The target is the SlyX homolog from Hyphomicrobiales.

Target sequence: MSENELSERLDKLESRIAFQDQTIEDLNAVITEQWAVIEGLRRKLGVMEEQVRSGSYIADPASEKPPPHY

Starting binder: SDLEKKLRKLLTLLQKNRKKATAALVRIEKKAEALEEAEEEEEEAEEAEEAAALAEEVAANIEKLLEVLEESKEIEPELGELVSEIRKKVND

All structures and binding outcomes here come from computed models of the complex, not from measurements.

## Variant 1: R27→E

All told, the R27→E variant is predicted to bind about as well as the starting design, our first reference. The start has no reliable placement on the target, so its contacts cannot be compared. The new glutamate, on binder helix 1, only grazes target I31. R27 stays.

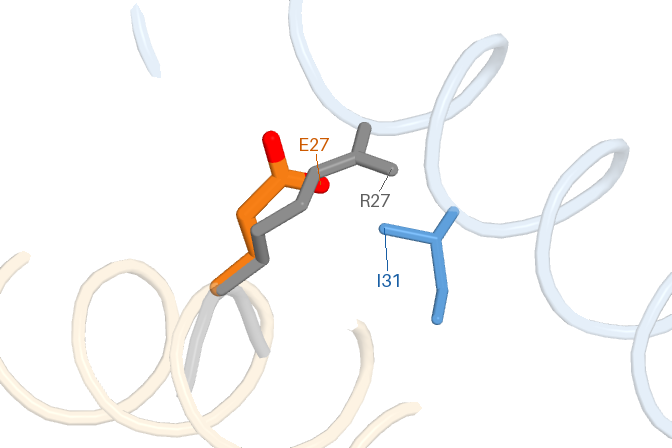
R27→E near target I31, with the old binder laid onto the new pose, the old side chain gray, the new one orange and target residues blue. Dashes in these pictures mark polar contacts in a single prediction; the description keeps to bonds found in a majority of the models.

## Variant 2: K6→R and A38→L

K6→R with A38→L is worth a look, because it improves predicted binding. The binder now has a defined pose. Early in helix 1, R6 forms salt bridges with target D11 and E14, hydrogen-bonds to target S7 and rests against target L10. At the far end, L38 meets target L41 and L45. Both suit their surroundings, a cation beside acids and a leucine among leucines, but neither can be credited alone. This variant becomes the reference.

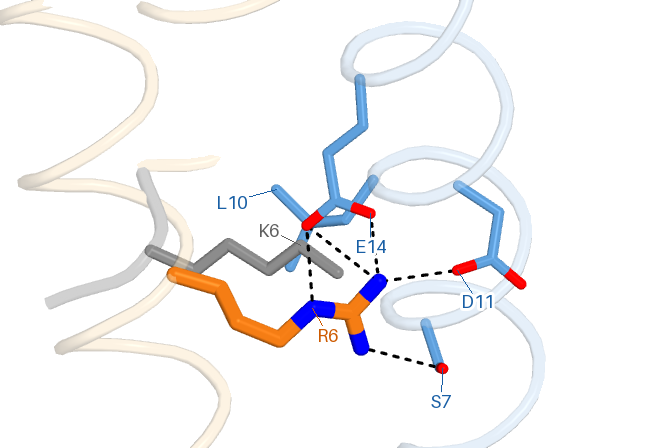
K6→R with target S7, L10, D11 and E14.

## Variant 3: A21→Y and E50→R

For A21→Y with E50→R, the prediction is weaker binding than the reference. Binder A21 sits against target I24, and E50, on helix 2, against target L41; after the changes, the pose is uncertain. Tyrosine may crowd a snug site, or the charge reversal may be unwelcome. Both are dropped.

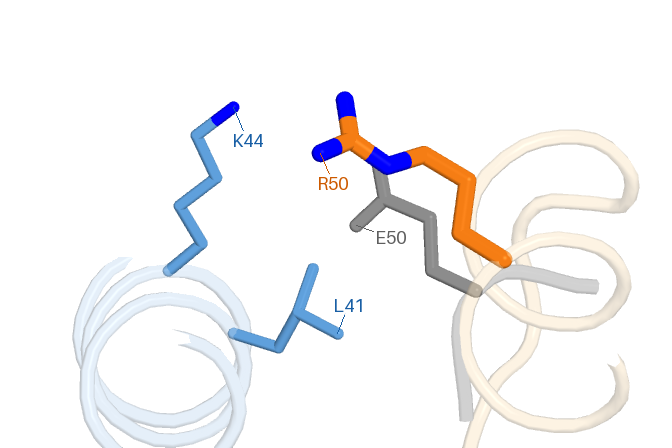
E50→R with target L41 and K44.

## Variant 4: L38→M and L82→A

Computationally, the binder carrying L38→M and L82→A binds less favorably than the reference. There, binder L38 contacts target L41 and L45, while L82, on helix 2, lies against target R9 and L10. The variant cannot be placed reliably. Alanine probably covers too little surface, though the flexible methionine may also cost something. Both leucines stay.

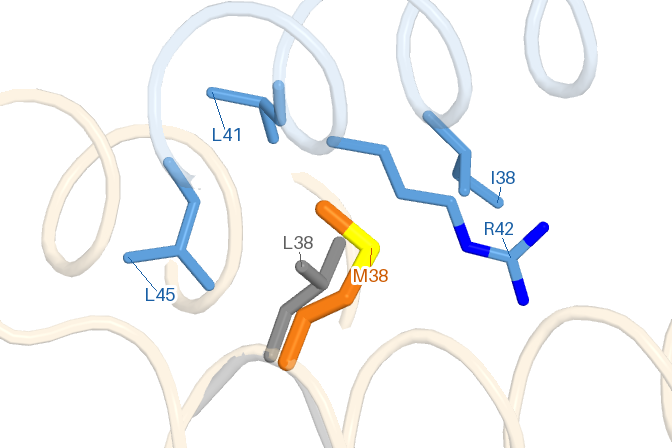
L38→M, laid onto the earlier design's pose, with target I38, L41, R42 and L45.

## Variant 5: K20→N and E71→D

The predicted outcome for K20→N with E71→D, against the reference, is a wash. Binder K20 forms salt bridges with target D21 and E25, whereas N20 merely brushes target I24. On helix 2, D71 keeps the salt bridge to target R16 and adds a hydrogen bond to target Q20. Losses and gains may cancel, and the reference stands.

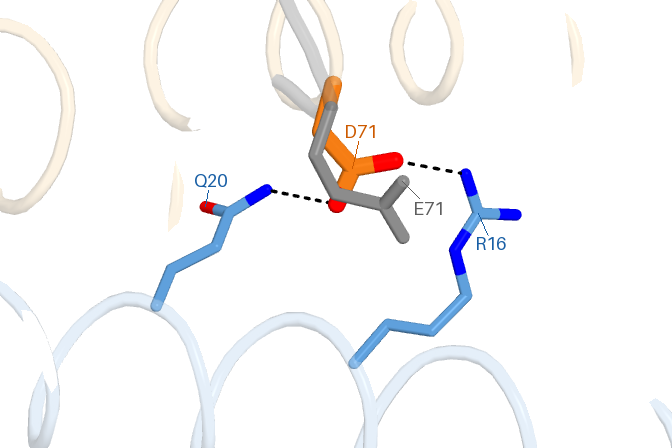
E71→D with target R16 and Q20.

## Variant 6: E78→R and L82→H

All told, the variant with E78→R and L82→H is predicted to bind more weakly. Binder E78 touches target L13 and pairs with target R16, so arginine would replace attraction with repulsion. Histidine puts a polar ring where binder L82 meets target R9 and L10. Either could explain why the pose becomes uncertain, and neither is kept.

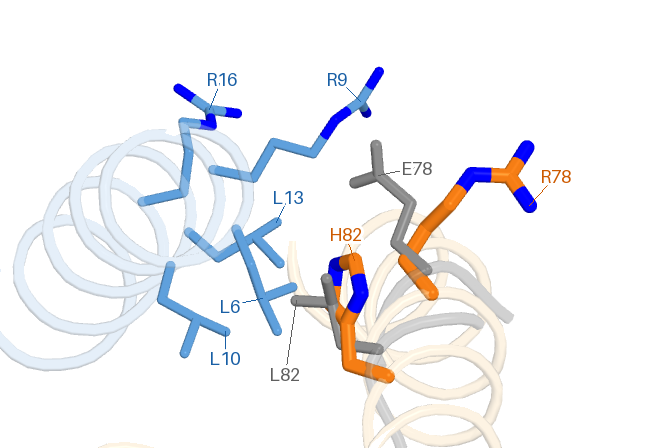
L82→H and E78→R with target L6, R9, L10, L13 and R16.

## Variant 7: A51→I

A51→I deserves a look, because it greatly improves predicted binding. On binder helix 2, alanine just reaches target L41, while isoleucine lightly touches both target L41 and L45. A larger hydrophobic group plausibly suits this leucine patch, although such light contacts do not explain the size of the gain. This variant becomes the reference.

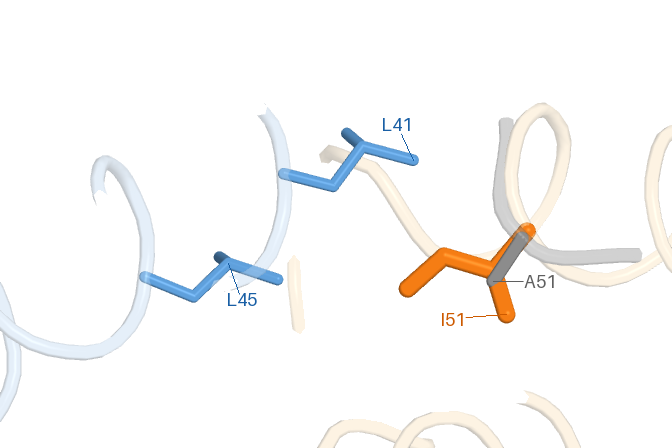
A51→I with target L41 and L45.

## Variant 8: N61→D and E71→L

For N61→D with E71→L, the prediction is essentially unchanged binding. Binder D61 retains the contact with target L27 and adds a hydrogen bond to target Q34. Binder L71 gives up the salt bridge to target R16 and leans on target Q20. The trade appears even, and neither change is kept.

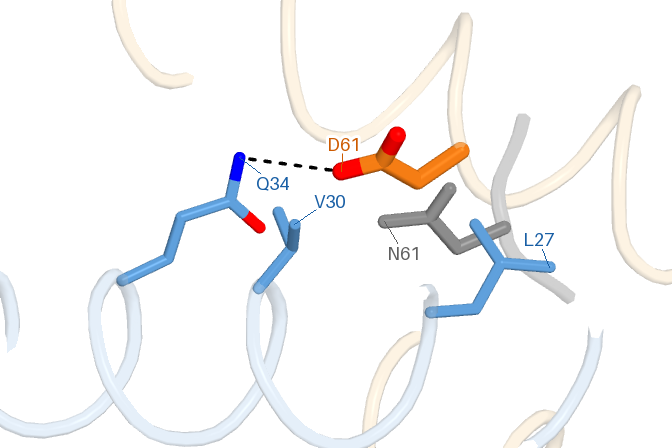
N61→D with target L27, V30 and Q34.

## Variant 9: E50→R

Computationally, the binder carrying E50→R alone binds far less favorably than the reference. Glutamate lies against target L41, but arginine finds no lasting partner, and binder L54 loses target V37. Repulsion from nearby target K44 is a possible cause. The change may thus have contributed in variant 3, though that does not clear A21→Y. E50 stays.

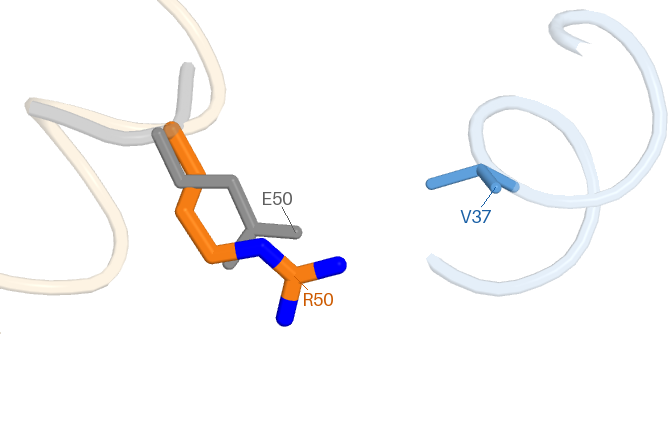
E50→R with target V37, the old binder laid onto the new pose.

## Variant 10: L3→I

The modelled outcome for L3→I, against the reference, is a draw. Near the binder's N terminus, leucine contacts target E3, L6, S7 and L10. Isoleucine keeps only target L6 and L10, suggesting that the hydrophobic contacts suffice here. L3 stays.

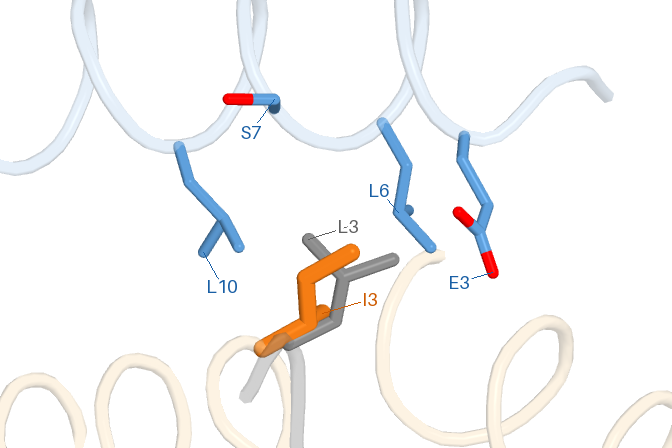
L3→I with target E3, L6, S7 and L10.

## Variant 11: L54→F and I86→M

All told, the variant with L54→F and I86→M is expected to bind more weakly. Binder L54 nestles against target Q34, V37 and I38, of which phenylalanine retains only V37. Binder M86 loses isoleucine's faint contact with target L6. The rigid ring may fit poorly, but its effect is not isolated. Both changes are dropped.

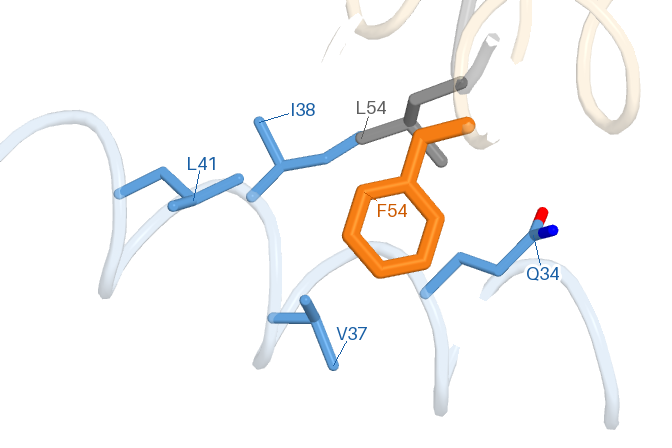
L54→F with target Q34, V37, I38 and L41.

## Variant 12: A24→N and E71→H

A24→N with E71→H is worth a look, because it impairs predicted binding. Binder N24 presses more closely than alanine against target N28 and I31. Binder H71 loses the salt bridge to target R16 and only skims target Q20, which also loses its hydrogen bond from binder N17. Variant 8 tolerates losing that same salt bridge, so this loss alone is an unlikely explanation. The reference stands.

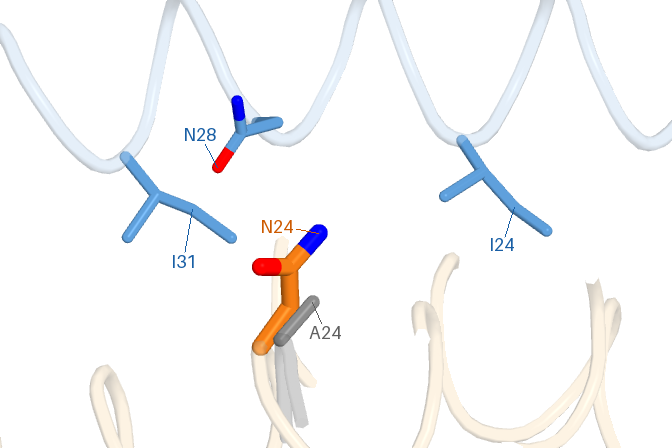
A24→N with target I24, N28 and I31.

## Variant 13: E57→A

For E57→A, the prediction is binding on a par with the reference. Either side chain at this helix 2 position makes only glancing contact with target Q34, so the carboxylate probably contributes little. E57 stays.

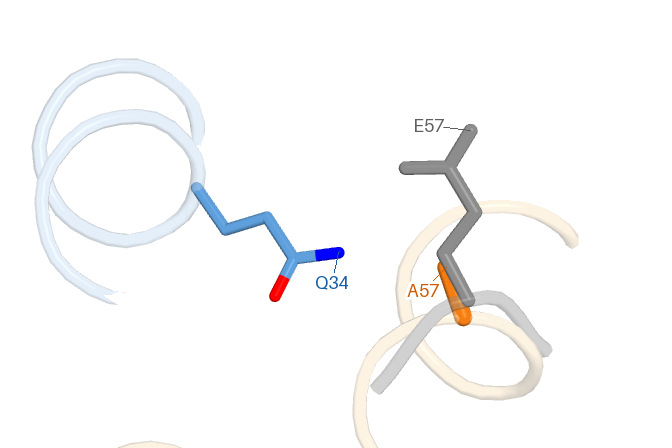
E57→A with target Q34.

## Variant 14: L7→V and K31→A

Computationally, the binder carrying L7→V and K31→A binds more favorably than the reference. Both helix 1 side chains shrink yet keep their partners, target L10 and W35 respectively. Binder R27 gains a salt bridge to target D60, a hydrogen bond to the backbone of target N28, and another from its own backbone to target W35. Some packing is lost, including binder L38 against target L45. The smaller residues may let the helix settle differently, though their separate roles are unknown. This variant becomes the reference.

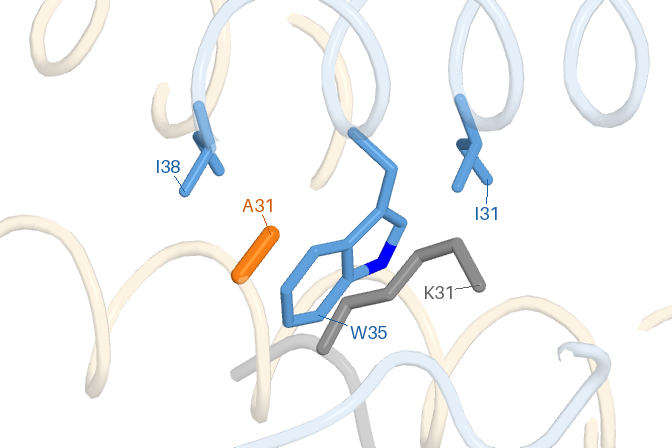
K31→A with target I31, W35 and I38.

## Variant 15: K20→M

The predicted outcome for K20→M, against the reference, is a wash. Methionine surrenders the salt bridges to target D21 and E25 for slight contact with target I24 and N28. As in variant 5, those bridges seem dispensable, perhaps because water competes for the charges. K20 stays.

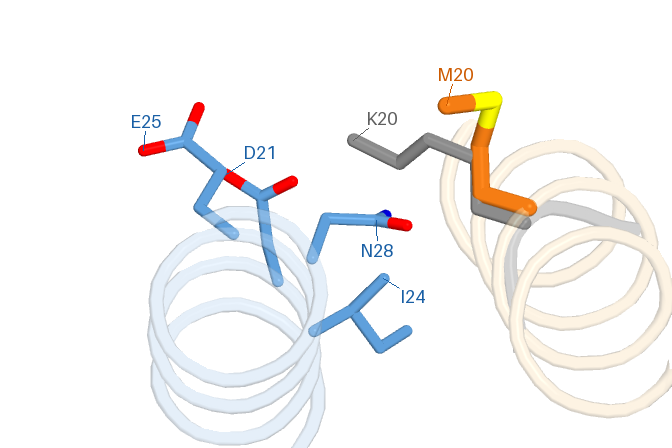
K20→M with target D21, I24, E25 and N28.

## Variant 16: E47→D

All told, the E47→D variant is predicted to bind much like the reference. The shorter acid on helix 2 keeps the salt bridge to target K44 and the contact with target L45, but no longer reaches target L41. Preserving the charge may be enough, with small contact gains and losses nearby balancing out. E47 stays.

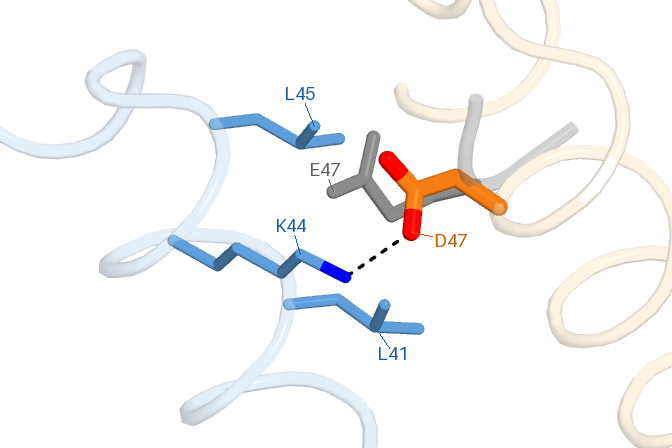
E47→D with target L41, K44 and L45.

## What this target wants

The best design is variant 14, which carries K6→R, L7→V, K31→A, A38→L and A51→I. It has a confidently modelled interface and is predicted to bind far better than the start.

Final binder: SDLEKRVRKLLTLLQKNRKKATAALVRIEKAAEALEELEEEEEEAEEAEEIAALAEEVAANIEKLLEVLEESKEIEPELGELVSEIRKKVND

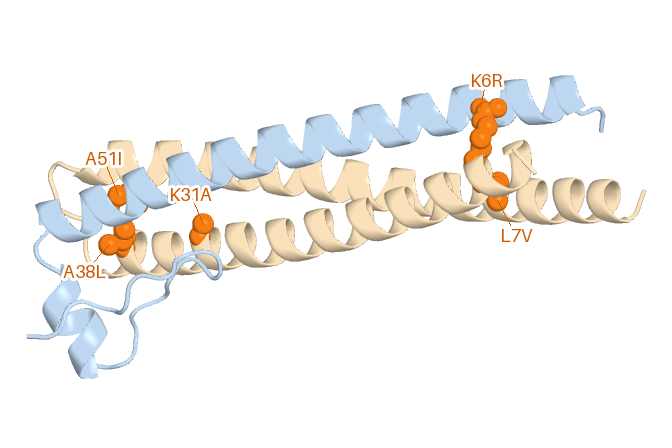
The final complex, with the target pale blue, the binder pale orange and side chains that differ from the start as orange spheres.

The predictions favor two binder helices that cover the target's long hydrophobic stripe with aliphatic side chains. Binder L3, V7 and L82 cover the region of target L6 and L10, binder L54 meets target V37, and binder I51 meets target L41. Isoleucine at 51 is the only gain traced to a single change. Leucine at binder 38 arrives in a favorable pair but has no contact in the final model.

Along the stripe's edges, the models favor complementary charges: binder R6 with target D11 and E14, binder R27 with target D60, binder E78 with target R16, and either acid at binder 47 with target K44. They also favor the smaller binder residues V7 and A31, taken together, against target L10 and W35. Binder positions 20 and 57 are tolerant.

The clearest thing to avoid is arginine in place of binder E50. With less certainty, because the changes come in pairs, the predictions also disfavor aromatic rings at binder 21 and 54, a positive charge at 78, and a small or polar residue at 82.